Student: What is the target, and how does the starting design sit on it?

Tutor: The target is a YbgC/FadM family acyl-CoA thioesterase from Hyphomicrobiales, and the design is an 86-residue minibinder.

Target: MPRQTTKLSNRLIENGHEMEVRVYYEDTDFSGVVYHSNYLKYMERSRTEWLRHLEIFHTDLEKDDSAFAIHRMSLKFGPPAKIDDLLTVRTVLQKLTGARSFLRQEVWRKEGDGSETLLCGADVEVAFINHGGGAKRFPDDLRAKLGG

Starting design: MKNEKITIPFYKDEDGNEVAELDYTDKDRGVAMLIINTHNPKENSMELKLSNGPDGDDDDKLPKDSDSLFISLLEILEKEIRKYRQ

The predicted pose of the binder on its target:
């Protein structure tokens, strides 16, 4: 079905999460090409939505002197995302330690024939921290929700 | 980034990649950052790193707004790269 407006998916998958994002002009330069920084925004929104599906909310963590912070992020960009593209942000848990979460996040474009093209891949190291910024171990219930 | 100066040197490395580096320190957060940006025409890749200190000690303190910080720094860098290439 071409160009009809579609409800954007936002769902858990095995070991992760995926959601759809439509590219708007606010995300692009004058040529309609997405600024690289917007991929990080899409990825952050996806991580937040994944947590929400797991009933983990940033505002609750803040009450408990806790937060997730990005320690390291390594990205590789392929073909550019463009105006009106329908993107899928897919996030998969690779590894979970006592205080760190290691994620693979990918941004795919859905093509007209139903295939997908990889536009950006990222390896993301997320730390669980106190508000002073120091490492904090996951509580047992939080670790169980994340995949433990 | 109201209280800090940002300098973005551009150069080509030994393999021909265009590199822009950003060094940012926020005394209030205790974060020192080294961002290594590599654009390889054959691979079209970019790497972003957040670290506290010159060697990137993994146990150092991190800001809770690290996503916003990464995004903001990349926005600045990407705009400067586009100016440089024009």
């Amino acid at each position: 079905m071409p160009r009809q407006t579609t409800k954007l998916s936002n769902r858990l998958i095995e070991n992760g999460h995926e959601m759809e994002v439509r590219v708007y002009y606010e995300d692009t330069d004058f040529s309609g090409v997405v600024y690289h920084s917007n991929y990080l925004k899409y990825m952050e929104r996806s991580r937040t939505e994944w947590l929400r599906h797991l009933e983990i909310f940033h505002t609750d963590l803040e009450k408990d002197d806790s937060a997730f912070a990005i320690h390291r992020m390594s990205l590789k960009f392929g073909p550019p995302a463009k105006i009106d593209d329908l993107l899928t942000v897919r996030t998969v848990l690779q590894k979970l330690t006592g205080a760190r979460s290691f994620l693979r996040q990918e941004v795919w474009r859905k093509e007209g024939d139903g295939s997908e093209t990889l536009l950006c891949g990222a390896d993301v190291e997320v730390a669980f921290i106190n508000h002073g910024g120091g490492a904090k171990r996951f509580p047992d219930d939080l670790r169980a929700k994340l995949g433990g | 980034m109201k209280n800090e100066k940002i300098t973005i040197p551009f150069y080509k490395d030994e393999d021909g990649n265009e590199v822009a580096e950003l060094d940012y320190t926020d005394k209030d957060r205790g974060v020192a950052m080294l961002i290594i940006n590599t654009h390889n025409p054959k691979e079209n890749s970019m790497e972003l790193k957040l670290s506290n200190g010159p060697d990137g000690d993994d146990d150092d303190k991190l800001p809770k707004d690290s996503d916003s910080l990464f995004i903001s720094l990349l926005e600045i860098l990407e705009k400067e790269i586009r100016k440089y290439r024009q």

The binder's fifth strand lays Met46 and Leu48 against target Phe77 and Leu75. Its helix packs Phe70, Ile71 and Leu74 onto a patch including target Ile70 and Leu40, while Asp67, Glu75 and Arg82 form salt bridges. Every structure and binding effect here is computed rather than measured, however plausible it sounds. Each round edits the template, meaning the best binder so far.

Student: What does Leu48Asn do?

Tutor: It is predicted to destabilize the complex. Leu48 packs against target Leu75, and a polar amide probably suits that greasy neighbor poorly. The variant's placement is too uncertain to describe its contacts. The starting design remains the template.

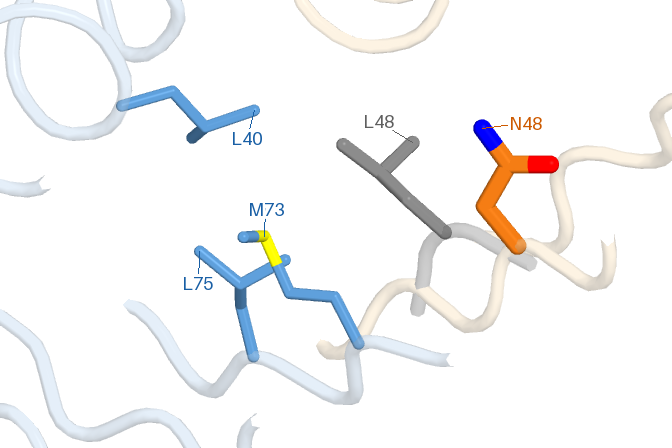
Leu48Asn beside target Leu40, Met73 and Leu75, with the old side chain gray, the new one orange and target residues blue. Only one of the repeated predictions is pictured each time, with dashes for its possible hydrogen bonds; the text follows the consensus of the predictions, so the two can differ.

Student: And Asn44His + Ser51Gln?

Tutor: This is expected to be a stronger binder, and it becomes the template. Both edits lie in the fifth strand. Asn44 only grazes the target, and histidine finds no lasting partner. Gln51 reaches target Arg72, which the shorter serine does not. That may explain the gain, but the edits arrive together, so neither can take the credit.

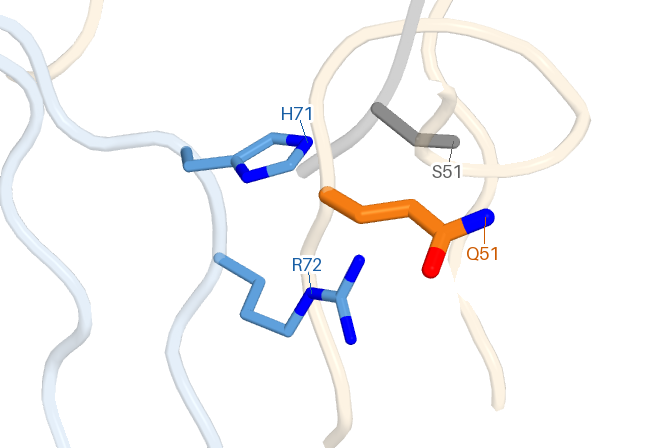
Ser51Gln near target His71 and Arg72, with the old binder superposed on the new pose.

Student: What about Ser45Ala?

Tutor: It is predicted to be tolerated, without real gain, so the template stays. Serine brushes target Lys76 and Phe77, and alanine brushes target Leu75 and Lys76. The hydroxyl seems to contribute little.

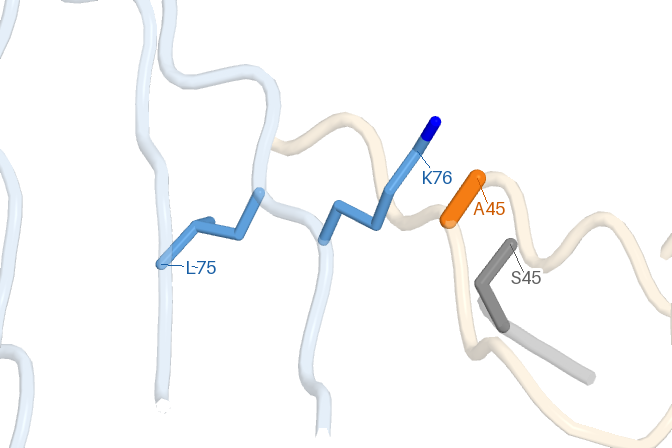
Ser45Ala near target Leu75 and Lys76, with the old binder superposed on the new pose.

Student: How does Met46Glu + Asp67Leu fare?

Tutor: The pair is computed to be unfavorable and is dropped. Glu46 keeps the backbone hydrogen bond to target Phe77 and adds a hydrogen bond to target His36. In the helix, Leu67 gains packing on target Leu40 but gives up aspartate's salt bridge to target Arg47. Losing that bridge could be costly, as could putting a charge at 46.

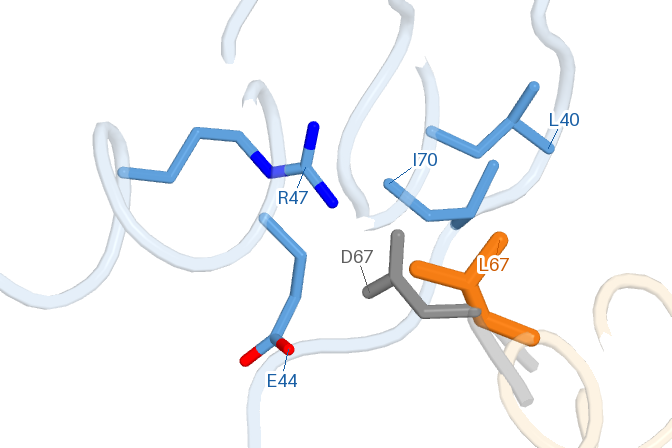
Asp67Leu among target Leu40, Glu44, Arg47 and Ile70.

Student: And Phe70Leu?

Tutor: The predicted effect is neutral, leaving the template unchanged. Either side chain packs against target Ile70, suggesting that an aromatic ring is optional here. The binder's strand also shifts its backbone pairing, with no evident net cost.

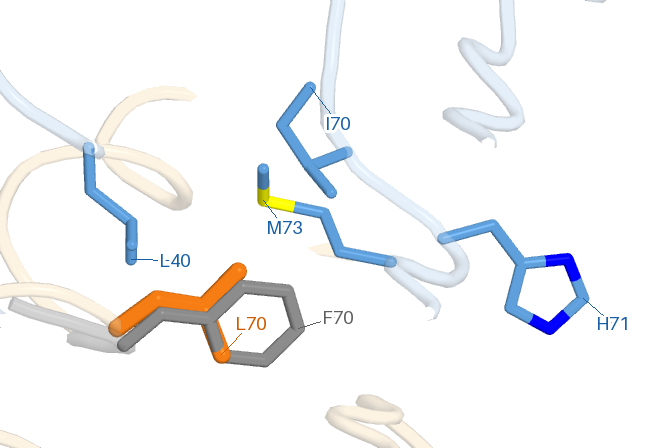
Phe70Leu with target Leu40, Ile70, His71 and Met73.

Student: What happens with Asn52Leu?

Tutor: It is predicted to stabilize the complex and is carried forward. This strand position keeps its backbone hydrogen bond to target His71 but loses asparagine's bond to the backbone of target Ile70. The contacts don't explain the gain, though leucine generally suits a strand better than asparagine.

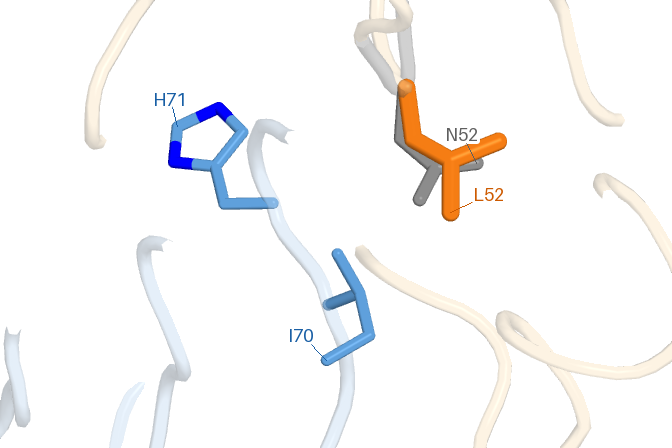
Asn52Leu beside target Ile70 and His71.

Student: What of Glu78Ile + Gln86Leu?

Tutor: That is expected to be a much weaker binder, so it is discarded. From the helix, Glu78 hydrogen-bonds to both the side chain and backbone of target His36, whereas isoleucine can only pack there. The salt bridge from Glu75 to target Lys41 also disappears. Position 86 has no steady contact either way, making 78 the likelier cause, though it isn't tested alone.

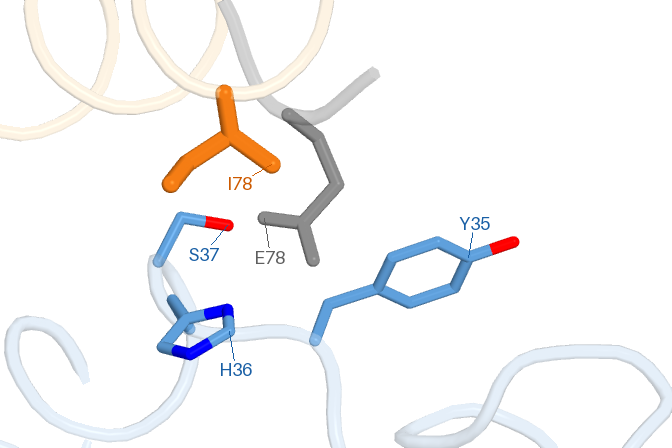
Glu78Ile near target Tyr35, His36 and Ser37.

Student: And Arg82Glu?

Tutor: The predicted effect is negative, and arginine stays. In the helix, Arg82 forms a salt bridge with target Asp29 and a hydrogen bond to the backbone of target Val33. Glutamate loses both and puts a negative charge beside the aspartate, probably turning attraction into repulsion.

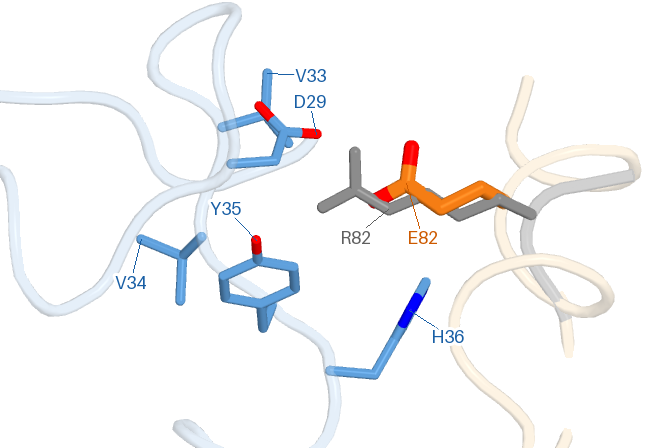
Arg82Glu with target Asp29, Val33, Val34, Tyr35 and His36.

Student: How about Glu43Leu + Leu48Phe?

Tutor: Together they are predicted to be damaging, so neither is kept. Leu43, in a loop, forfeits glutamate's salt bridge to target Lys76. Phe48 preserves leucine's backbone bond to target Leu75 and its packing on target Phe77. The missing bridge or the bulkier ring could be responsible.

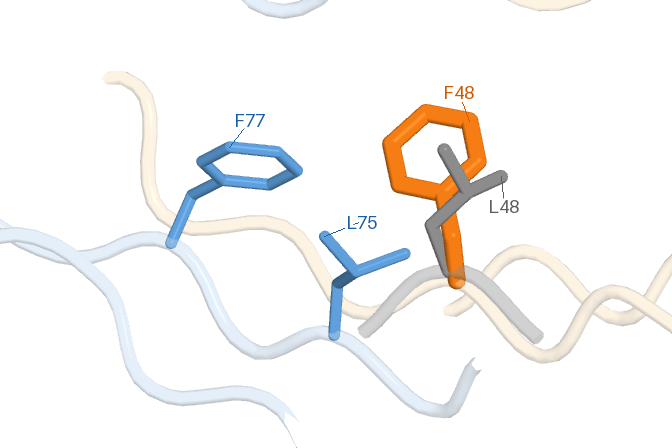
Leu48Phe beside target Leu75 and Phe77.

Student: What does Met46Val do?

Tutor: It is computed to be unfavorable, and the template holds. In this template Met46 packs against target His36 and Phe77. Valine retains only the backbone bond to target Phe77, presumably because it is too short to reach either ring.

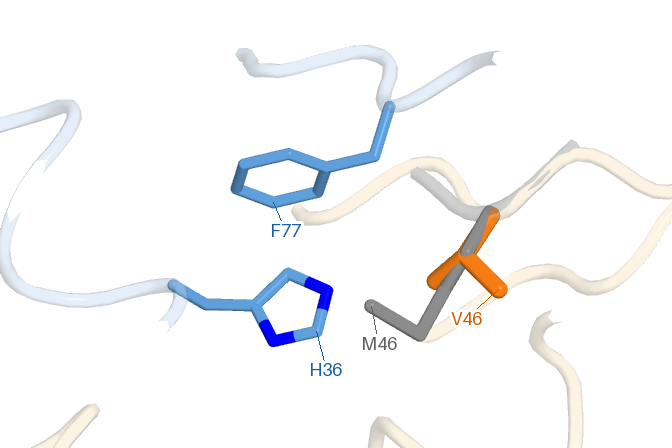
Met46Val near target His36 and Phe77.

Student: And His44Asp + Lys49Leu?

Tutor: This pair is predicted to be advantageous and gives the new template. His44 only skims target Phe77, and aspartate makes no steady contact. Along the strand, Lys49 rests on target Ser74, while leucine packs on target Arg72. Removing a positive charge near that arginine might help, but the two edits can't be separated.

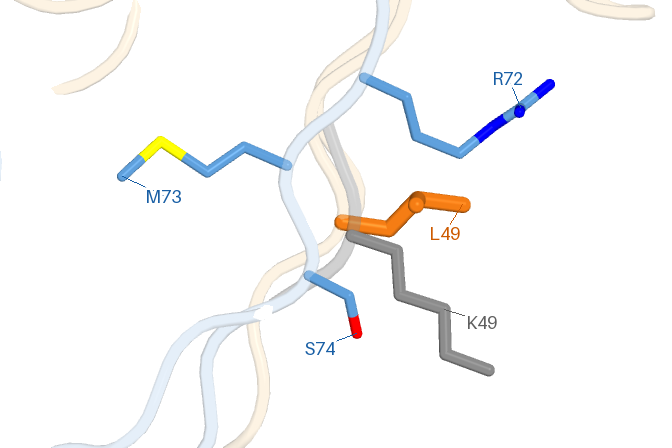
Lys49Leu beside target Arg72, Met73 and Ser74.

Student: What about Met46Val on this template?

Tutor: It is predicted to destabilize the complex strongly and is set aside. Again the backbone bond survives while packing on target His36 and Phe77 vanishes, supporting the idea that side-chain reach matters.

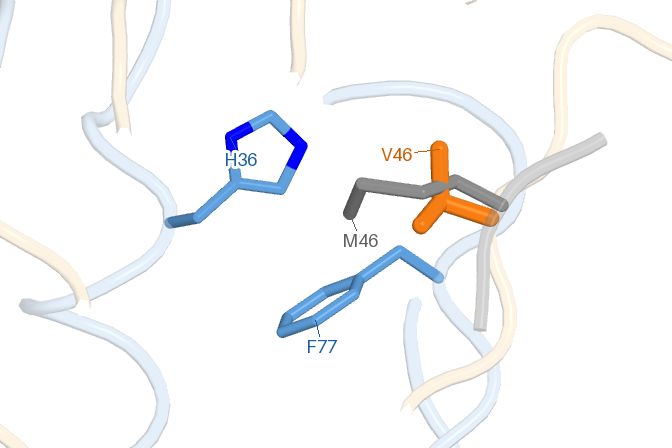
Met46Val with target His36 and Phe77.

Student: And Ile36Thr?

Tutor: It is computed to make little difference, so isoleucine remains. This position, in the binder's fourth strand, has no steady contact with the target before or after.

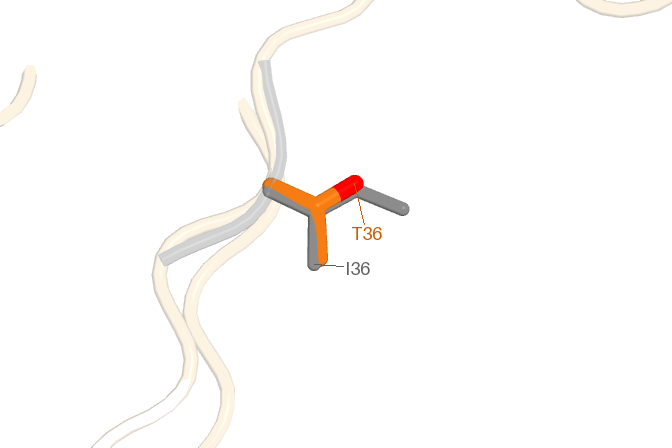
Ile36Thr, with no target residue close enough to draw.

Student: What happens with Ala20Ser?

Tutor: The predicted effect is strongly negative, and the edit is dropped. Neither residue, in the third strand, engages the target, so contacts offer no explanation. The hydroxyl might disturb the binder's own fold, but that is conjecture.

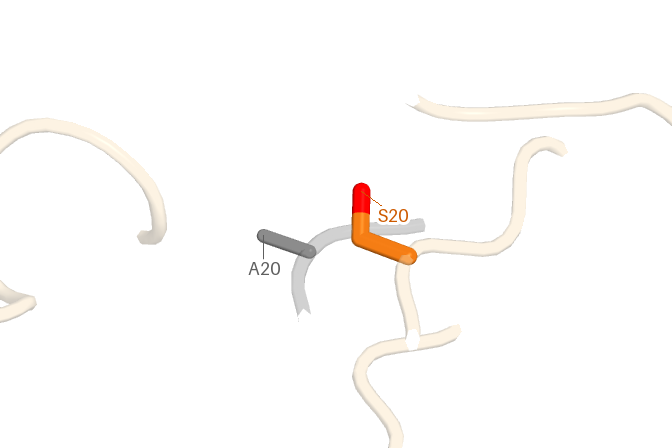
Ala20Ser, with no target residue within drawing range.

Student: How does Met46Val + Pro63Ser fare?

Tutor: It is expected to be a far weaker binder, and the template stands. Val46 again loses methionine's packing. In the loop, proline and serine alike only graze target Ala69 and Ile129. Met46Val alone gives a large predicted loss on this template, so Ser63 need not be at fault.

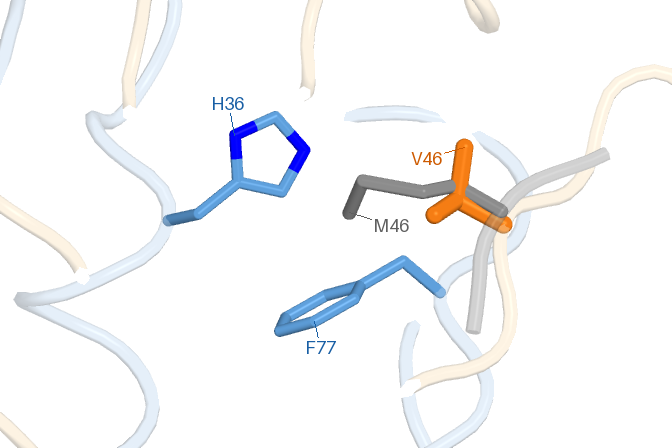
Met46Val next to target His36 and Phe77.

Student: And Asn37Tyr + Ser68Lys?

Tutor: The combination is computed to be unfavorable and is not kept. Position 37 in the fourth strand and position 68 in the helix lack steady target contacts before and after, leaving the loss unexplained.

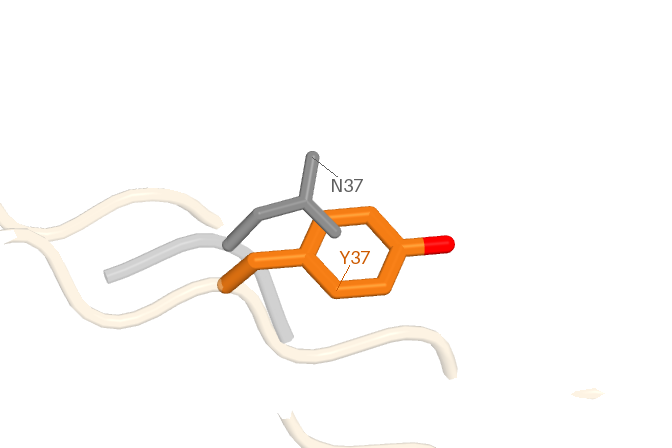
Asn37Tyr, with no target residue near enough to show.

Student: Which design comes out best overall?

Tutor: The template made by His44Asp + Lys49Leu. Relative to the start it carries Asn44Asp + Lys49Leu + Ser51Gln + Asn52Leu, and it is expected to be a much stronger binder, with a confidently modelled interface.

Final design: MKNEKITIPFYKDEDGNEVAELDYTDKDRGVAMLIINTHNPKEDSMELLLQLGPDGDDDDKLPKDSDSLFISLLEILEKEIRKYRQ

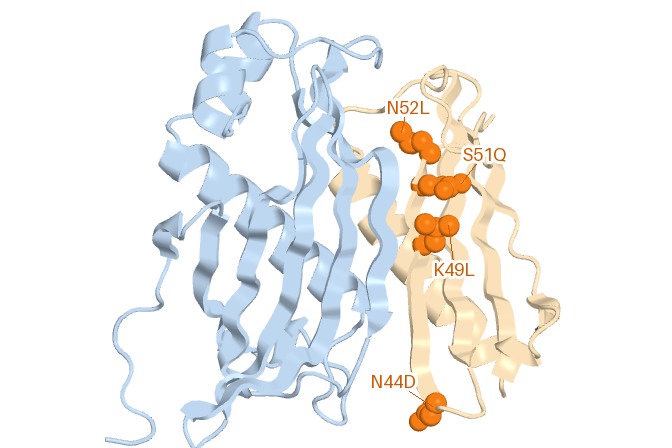
The final complex, with the target pale blue, the binder pale orange and side chains that differ from the start as orange spheres.

Student: So what does this target want from a binder?

Tutor: The predictions favor a strand whose backbone pairs with target His71, Met73, Leu75 and Phe77. Along it they favor methionine's long, nonpolar side chain at binder position 46, leucine at 48 and 52, and, with less certain individual credit, Leu49 and Gln51 against target Arg72.

In the binder's helix, the favored design sets hydrophobic residues at 70, 71 and 74 against target Ile70 and Leu40, with phenylalanine or leucine serving at 70. Around them, Arg82 pairs with target Asp29. Asp67 opposite target Arg47 and Glu78 bonding to target His36 also look worth keeping, though each is changed only alongside another edit.

The predictions argue against valine at binder position 46, asparagine at 48 and a negative charge at 82. They also disfavor serine at 20, a reminder that positions away from the interface can still matter.